Reshaping a nanobody against a bumblebee PDZ and LIM domain protein

A phenylalanine flanked by two lysines, near the end of the target chain, was the most distinctive residue of this site, offering an aromatic ring in an otherwise flexible, charged tail. The target was PDZ and LIM domain protein 4-like from Bombus, and the binder was a 113-residue nanobody. Every structure and every effect on binding described here came from computation, and none was measured.

Target sequence: MDVDIKLSRSSNQAWGFRLSGGADFSFPMTVVRVSLGGLADQAGLKAGDIVTKVNGEAIQHLRHCEVRERLVNSGNEIMLSVVRNLKFKRAV

Starting nanobody: DVQLVESGGGLVQPGGSLRLSCAASESIIRRFLMAWYRQGPGEQRELVAVIAPDGDTDYADSVKGRFTISRDNAKNMVYLLMSNLRPEDTAVYYCNRLGYGPWGQGTQVTVSS

This is the structural model for those sequences.
């Protein structure tokens, strides 16, 4: 199921999530950690979410670092589109 | 760019089976997560099945055990085998790279007695 997660912050506080994967990996861009009580957790992001879009733009073709650059360049507001409840092997 | 054409839809009785095909214009699709979506009358498009480049798969709960997604990278094809079809499976079925648009015309599946 596709879910849009909007995150907003003031100043440079941490979003509270970690990504792994990308076009240069054997698995897609995936949320691997969400800090309990952090901004991402409060917004409803969950570990295991596969990120399909950043700010409405598809990212499956982007390498890991390119996705991170888009997040950094988005400042204090980002929208992540994710697919939830997929059970891919993490054989990397 | 990659063009994707869905086919294989039709009218089928409950309990029946159909195999949908998705033909890609370029072999680059073998590097993508590919997905089938469906949209029933008056409904939003929903994800049905996804397949990774390495062949790993997953499904919406409503179709688990009845639908099988597969791919043939040599032929640039993605398939959806639908078994034990129910009236609620009636929809236009779309193939795409996961998280991409725009959408093709899709292929209509109608399940009615």
């Amino acid at each position: 199921m596709d879910v849009d997660i909007k995150l907003s912050r003031s100043s440079n506080q941490a979003w509270g999530f970690r990504l792994s994967g990308g076009a240069d990996f054997s698995f897609p861009m995936t949320v691997v950690r969400v800090s309990l009580g952090g901004l991402a957790d409060q917004a409803g992001l969950k570990a295991g979410d596969i990120v399909t879009k950043v700010n409405g733009e598809a990212i499956q073709h982007l390498r890991h670092c390119e996705v991170r650059e888009r997040l950094v360049n988005s400042g204090n507001e980002i929208m992540l589109s994710v697919v939830r409840n997929l059970k891919f092997k993490r054989a990397v | 760019d990659v063009q994707l054409v869905e086919s294989g839809g039709g009218l089928v009785q409950p309990g029946g089976s159909l195999r949908l095909s998705c033909a890609a214009s370029e072999s680059i699709i073998r590097r993508f997560l590919m997905a089938w979506y469906r949209q029933g009358p008056g409904e939003q498009r929903e994800l049905v099945a996804v397949i990774a480049p390495d062949g790993d798969t997953d499904y919406a709960d409503s179709v688990k055990g009845r639908f099988t997604i597969s791919r043939d990278n040599a032929k640039n094809m993605v398939y959806l085998l639908m078994s034990n079809l129910r009236p609620e499976d009636t929809a236009v079925y779309y193939c795409n790279r996961l998280g991409y648009g725009p959408w093709g015309q899709g292929t209509q599946v109608t399940v009615s007695s």

Both chains are numbered sequentially, without an antibody numbering scheme. In the starting model, the target's phenylalanine, F88, lay against the binder's L33 in CDR1 and V50, A52 and D56 in CDR2. The binder's F32, L98 and Y100 gathered around the target's Q60 and H61. Each trial was compared with the baseline, the best design up to that point, beginning with this one.

The first trial changed F to H at position 32, Y to L at 59 and Y to M at 100, and we'd expect this variant to bind more weakly than the baseline. Y100, in CDR3, had rested on the target's A58 and Q60 and hydrogen-bonded to H61, which methionine would do poorly. F32 had lain against Q60 and H61, while Y59 in CDR2 had no steady partner. The variant had no reliable placement, so its new contacts were unknown.

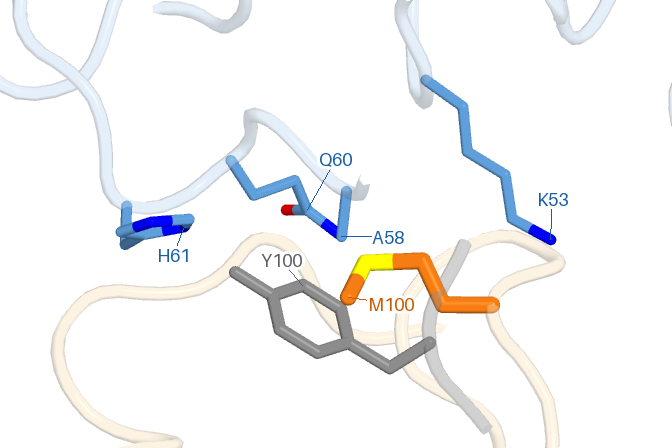
Y to M at 100 near the target's A58, Q60 and H61, with the old side chain gray, the new one orange and target residues blue. Only one of the repeated predictions is pictured each time, with dashes for its possible hydrogen bonds; the text follows the consensus of the predictions, so the two can differ.

With L to F at position 33, D to N at 56 and Y to M at 100, the predicted hold on the target was looser than the baseline's. L33 had touched the target's P28, Q60 and F88, and D56 had hydrogen-bonded to the backbone of K89. Again the complex was uncertain. Both trials so far had removed Y100, which made it a suspect, though neither changed it alone.

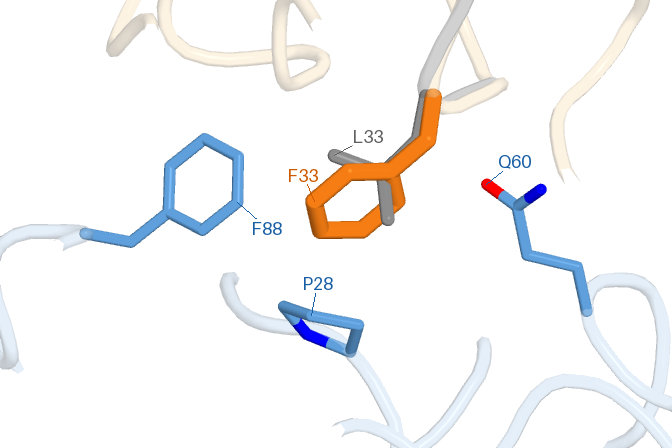
L to F at 33, laid onto the earlier pose, with the target's P28, Q60 and F88.

The next trial combined D to N at position 56 with Y to L at 59, and the predicted result was impaired binding. No dependable pose emerged. Asparagine keeps aspartate's shape and can still form hydrogen bonds, but lacks its charge. That might have mattered beside the target's K87 and K89 in this arrangement, although the effect could not be separated from that of position 59.

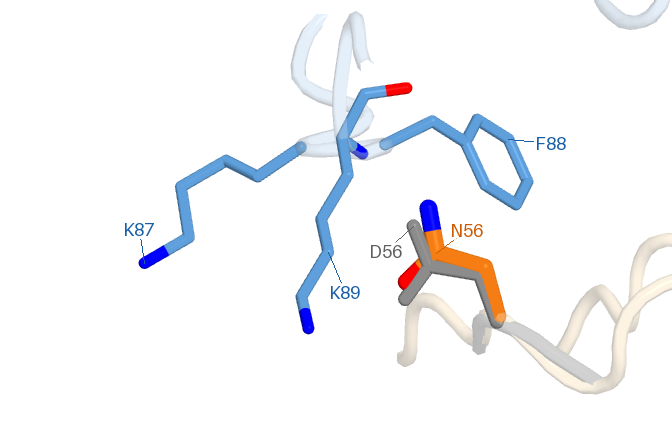
D to N at 56, laid onto the earlier pose, with the target's K87, F88 and K89.

Changing F to L at position 32, D to T at 56 and L to A at 98 made the binder less potent in the prediction. L98, in CDR3, had covered the target's T52 and V83, which alanine is probably too short to reach, and leucine at 32 offered Q60 and H61 less surface. Lost packing was a plausible cause, but there was no trustworthy complex to confirm it.

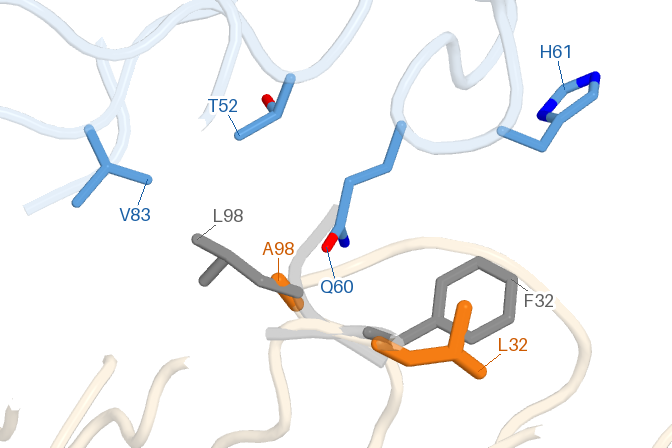
L to A at 98 and F to L at 32, laid onto the earlier pose, with the target's T52, Q60, H61 and V83.

The variant with L to T at position 98 and Y to L at 100 was predicted to bind less tightly than the baseline. Its orientation was unresolved. Threonine put a shorter, more polar side chain where leucine had met the target's V83, and leucine at 100 lacked the ring and hydroxyl that tyrosine had presented around H61.

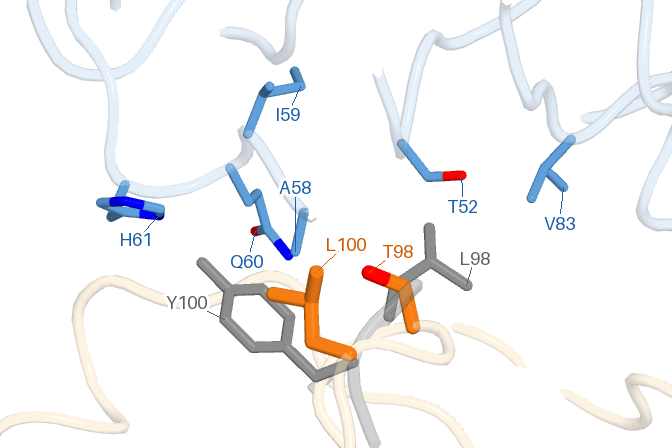
Y to L at 100 and L to T at 98, laid onto the earlier pose, with the target's T52, Q60, H61 and V83.

Given L to I at position 33 and A to Q at 52, the binder was expected to bind less strongly. Both original residues had touched the target's F88. Isoleucine branches closer to the backbone than leucine, and glutamine is much longer than alanine, so either could have disturbed the fit around that ring. The model was too uncertain to tell.

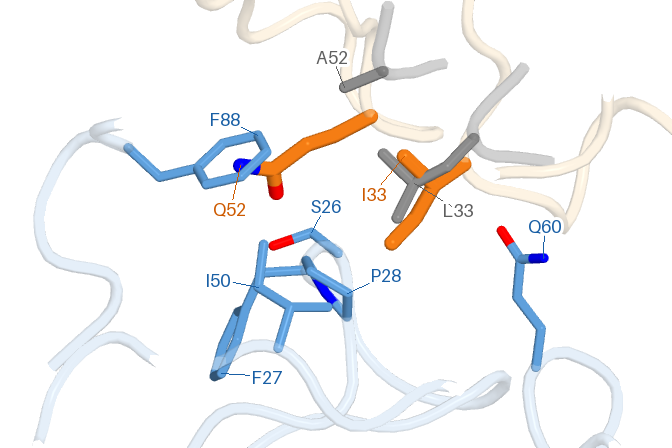
L to I at 33 and A to Q at 52, with the target's F27, P28, Q60 and F88.

For L to F at position 33 together with D to A at 58, we'd expect stronger binding than the baseline's. The pose shifted. F33 kept P28 and Q60 as target partners and traded F88 for S26 and F27, plausibly because a ring suits a surface made of proline and phenylalanine. The binder's A58, in CDR2, gave up the aspartate's hydrogen bond to the target's K87 backbone but lay against F88 as well as L86. The binder's framework L47 reached L86, and the backbone hydrogen bond to Q60 passed from L98 to R97. Both substitutions entered the baseline, sharing the credit.

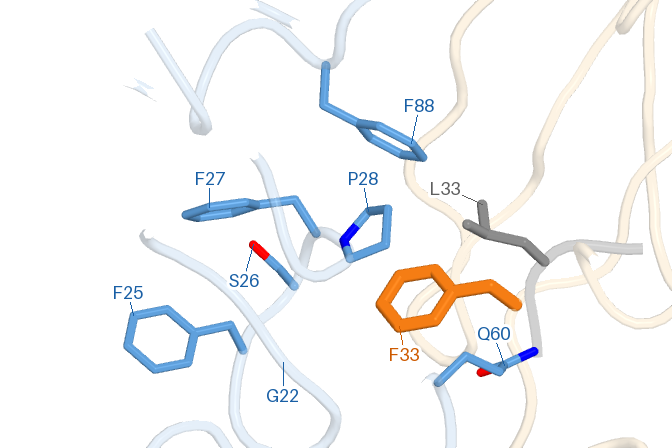
L to F at 33, with the target's S26, F27, P28, Q60 and F88.

After D to E at position 54, T to L at 57 and Y to N at 59, the computed grip was far looser than the new baseline's, with no settled pose. These CDR2 residues had only grazed the target: D54 at S26 and R90, T57 at F88, and Y59 at N85 and L86. Such light contacts did not explain so large a loss.

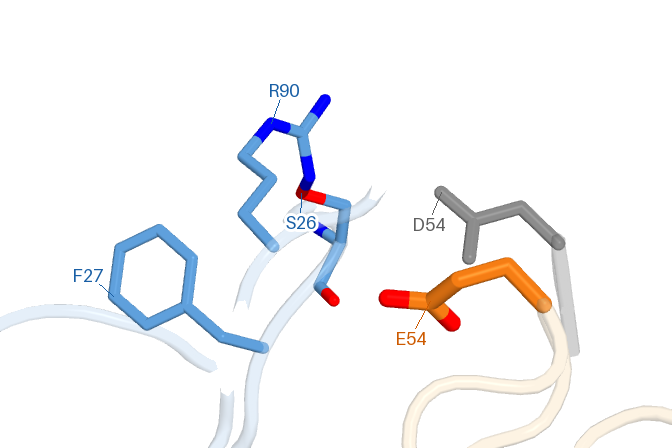
D to E at 54, with the target's S26, F27 and R90.

The following trial changed F to H at position 32, D to N at 56 and T to R at 57, with essentially no net effect on predicted binding. H32 kept phenylalanine's contacts with the target's Q60 and H61. Where D56 had been marginal, N56 hydrogen-bonded to the backbone of the target's S26 and K89 and lay against F88, while R57 only brushed K87 and F88. The binder's R97 lost its bond to Q60, perhaps offsetting the gains. The baseline was kept.

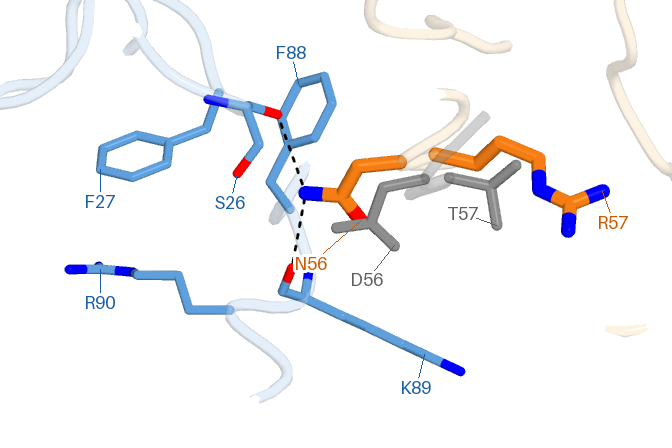
D to N at 56 and T to R at 57, with the target's S26, F88, K89 and R90.

Substituting V to Y at position 50 and T to E at 57 left the binder far less potent by prediction. V50 had fitted against the target's L86 and F88, whereas T57 was peripheral. A tyrosine may simply have been too large for that hydrophobic junction, but without a credible pose this remained an inference.

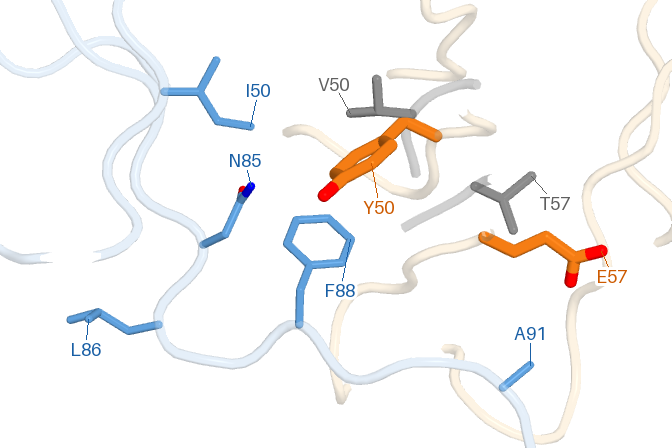
V to Y at 50 and T to E at 57, with the target's N85, L86 and F88.

The variant carrying D to P at position 56 and Y to D at 100 was modelled as binding far less tightly than the baseline, and could not be placed with confidence. Proline restricts the backbone and could have distorted CDR2 near the target's F88. Aspartate replaced the ring lying on the target's A58 and H61 with a short, charged group that is costly to bury.

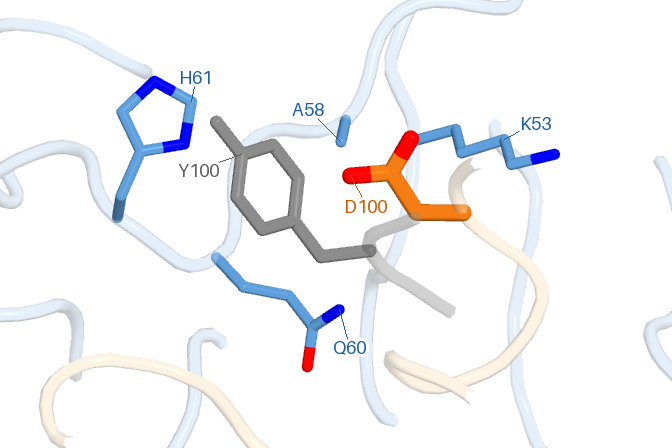
Y to D at 100, with the target's A58, Q60 and H61.

With F to Y at position 33 and D to Y at 56, the binder was expected to bind much less strongly. F33 had sat closely against the target's S26, F27 and P28, where an added hydroxyl might find neither room nor a partner. The other tyrosine added bulk near F88 and R90. No convincing complex was obtained to distinguish them.

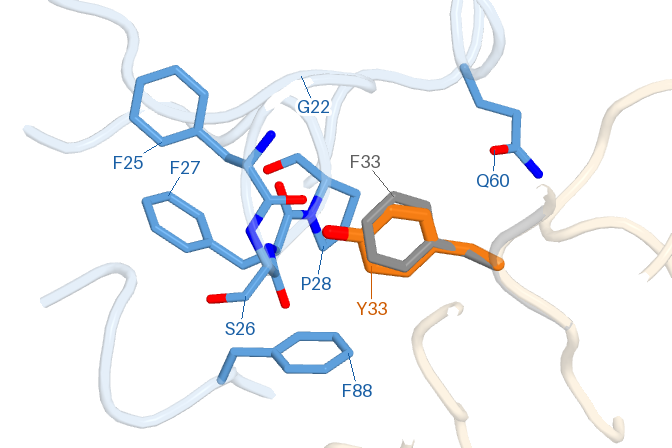
F to Y at 33, laid onto the earlier pose, with the target's S26, F27, P28 and Q60.

For F to H at position 32 with Y to L at 59, we'd expect binding stronger than the baseline's. The contacts explained little of this. H32 only skimmed the target's H61, and L59 remained as marginal at N85 and L86 as tyrosine had been. The binder's D54 settled against the target's S26, while F33 stopped packing against Q60. Both substitutions were carried forward. They had also appeared in the first trial, a reminder that a loss by a group does not condemn each member.

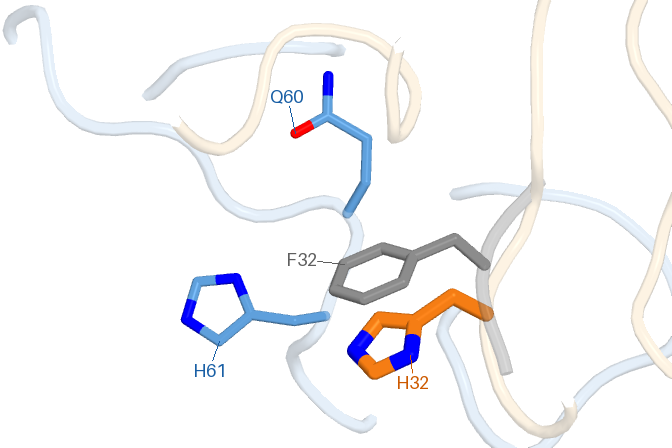
F to H at 32, with the target's Q60 and H61.

With F to M at position 33 and R to Y at 97, the predicted hold was far looser than the updated baseline's, and the pose was undetermined. Methionine is hydrophobic but lacks the flat, rigid face that F33 had offered the target's F27 and P28. R97, in CDR3, had been only lightly in touch with the target's Q60, though it could have helped shape its own loop.

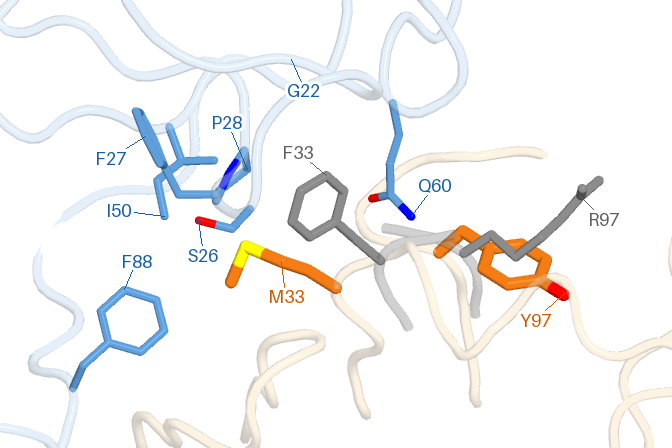
F to M at 33 and R to Y at 97, with the target's S26, F27, P28 and Q60.

Another trial changed F to W at position 33, D to E at 56 and R to M at 97, and predicted binding was severely impaired. Tryptophan kept an aromatic face but may have been too broad for the space beside the target's S26 to P28. Glutamate lengthened a peripheral side chain, and R97 was again removed. With no reliable structure, none could be singled out.

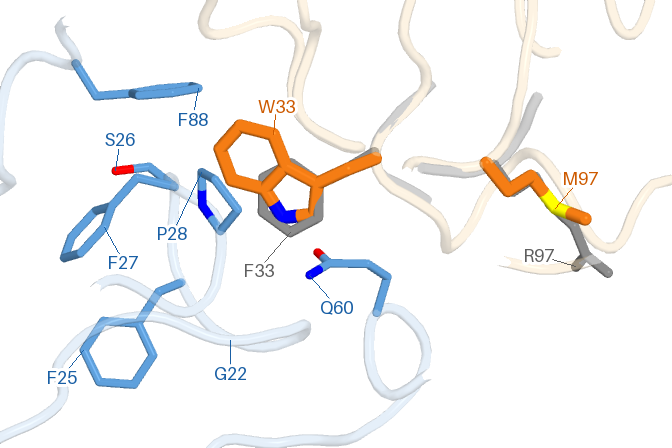
F to W at 33 and R to M at 97, with the target's S26, F27, P28 and F88.

Changing D to R at position 54 and L to Q at 98 rendered the binder much less potent in the calculation, which gave no firm pose. D54 had rested on the target's S26, and arginine brought a long, positive side chain toward a region that included R90. Glutamine placed a polar amide where leucine had covered the target's P28 and Q60, probably a poor exchange against proline.

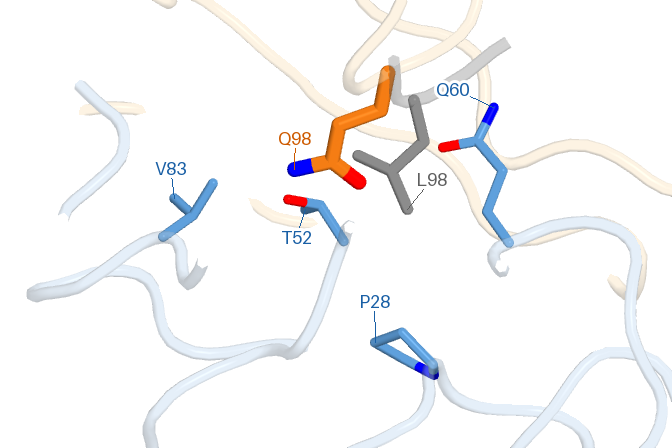
L to Q at 98, with the target's P28, T52, Q60 and V83.

The variant with D to G at position 54, A to D at 58 and R to V at 97 was predicted to bind far less tightly than the baseline. Glycine removed the side chain that met the target's S26, and a charge returned to where alanine had nestled against L86 and F88. Aspartate there had been compatible with the starting pose, so any penalty probably depended on the shifted one. The variant's own placement was unclear.

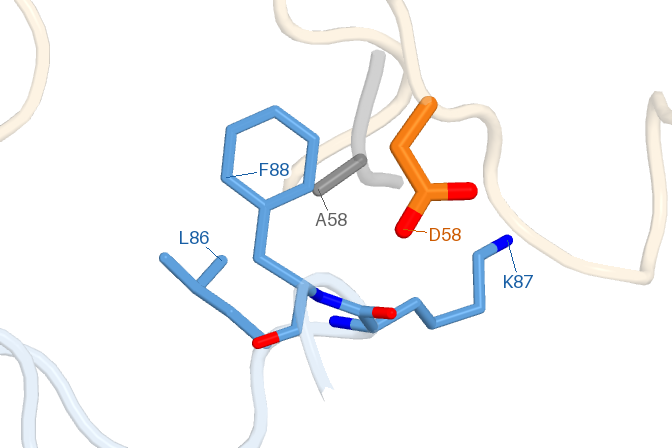
A to D at 58, with the target's L86, K87 and F88.

Given D to N at position 56, T to R at 57 and L to Y at 98, the binder was expected to bind more strongly. N56 hydrogen-bonded to the target's S26 side chain and to the backbone of S26 and K89, linking the loop and the tail. An amide can both donate and accept, which likely suited this spot. R57 stayed peripheral, and Y98 took over leucine's contacts with the target's P28 and Q60 using a broader ring. The binder's F33 reached A23 and its D61 reached N85, while L47 and V50 gave up some contacts along the target's V83 to L86. The substitutions at 56 and 57 had been part of a neutral trial, which hinted at a role for Y98 without isolating it. All three joined the baseline.

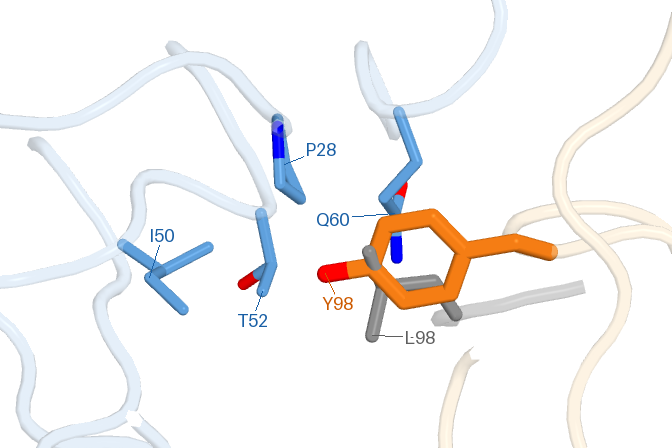
L to Y at 98, with the target's P28, I50, T52 and Q60.

For A to S at position 52 with Y to V at 100, we'd expect much weaker binding than the baseline's. The nanobody took a different pose. A52 had lain against the target's S26, whereas S52 hydrogen-bonded to the backbone of A23, and V100 met V83 instead of tyrosine's partner, H61. These new contacts apparently did not make up for the arrangement that was lost.

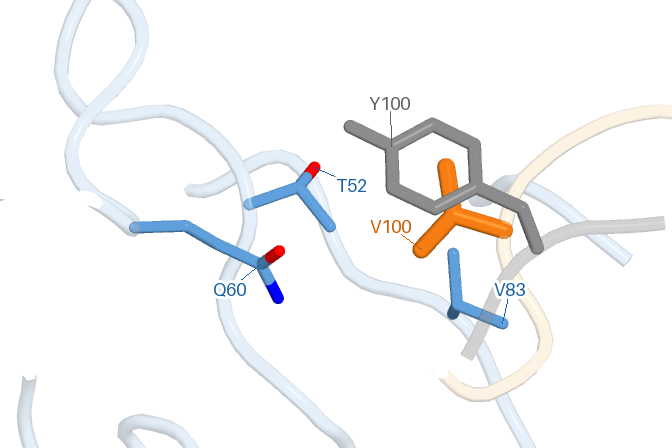
Y to V at 100, with the old binder laid onto the new pose, near the target's T52, Q60 and V83.

The best design overall was therefore the one that introduced Y98. It differed from the start by H32, F33, N56, R57, A58, L59 and Y98, had a confidently modelled interface, and was predicted to bind far better.

Final nanobody: DVQLVESGGGLVQPGGSLRLSCAASESIIRRHFMAWYRQGPGEQRELVAVIAPDGNRALADSVKGRFTISRDNAKNMVYLLMSNLRPEDTAVYYCNRYGYGPWGQGTQVTVSS

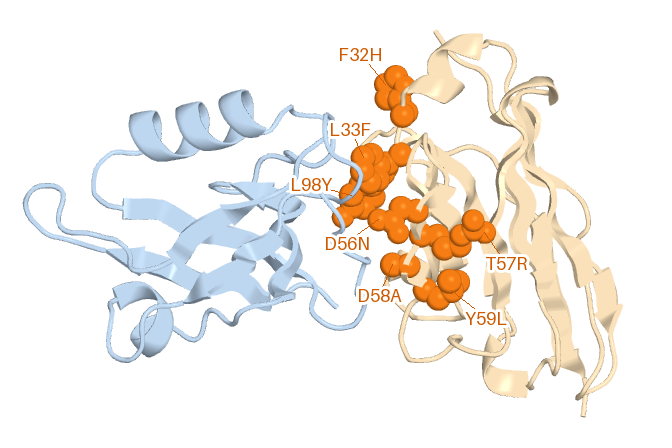
The whole final complex, with the target pale blue, the binder pale orange and side chains that differ from the start as orange spheres.

The predictions favored a binder that held the target's A23 to P28 loop and its N85 to K89 tail together. That meant phenylalanine at binder position 33, touching F27, P28 and F88, and compact nonpolar residues at 50 and 58, with L47 alongside, to receive L86 and F88. Around the target's S26 they favored a small alanine at 52 and short hydrogen-bonding side chains, D54 and N56, while the binder's D61 paired backbone to backbone with N85. In CDR3 they favored tyrosine at 98 against P28 and Q60, and at 100 against H61.

The predictions went against tyrosine, tryptophan or methionine in place of F33, bulk at 50 or 52, a charge restored at 58, small or polar aliphatic residues at 98, and the removal of D54, R97 or Y100. Since substitutions always came in groups, these preferences are best read as patterns across the trials, with no single residue's contribution established.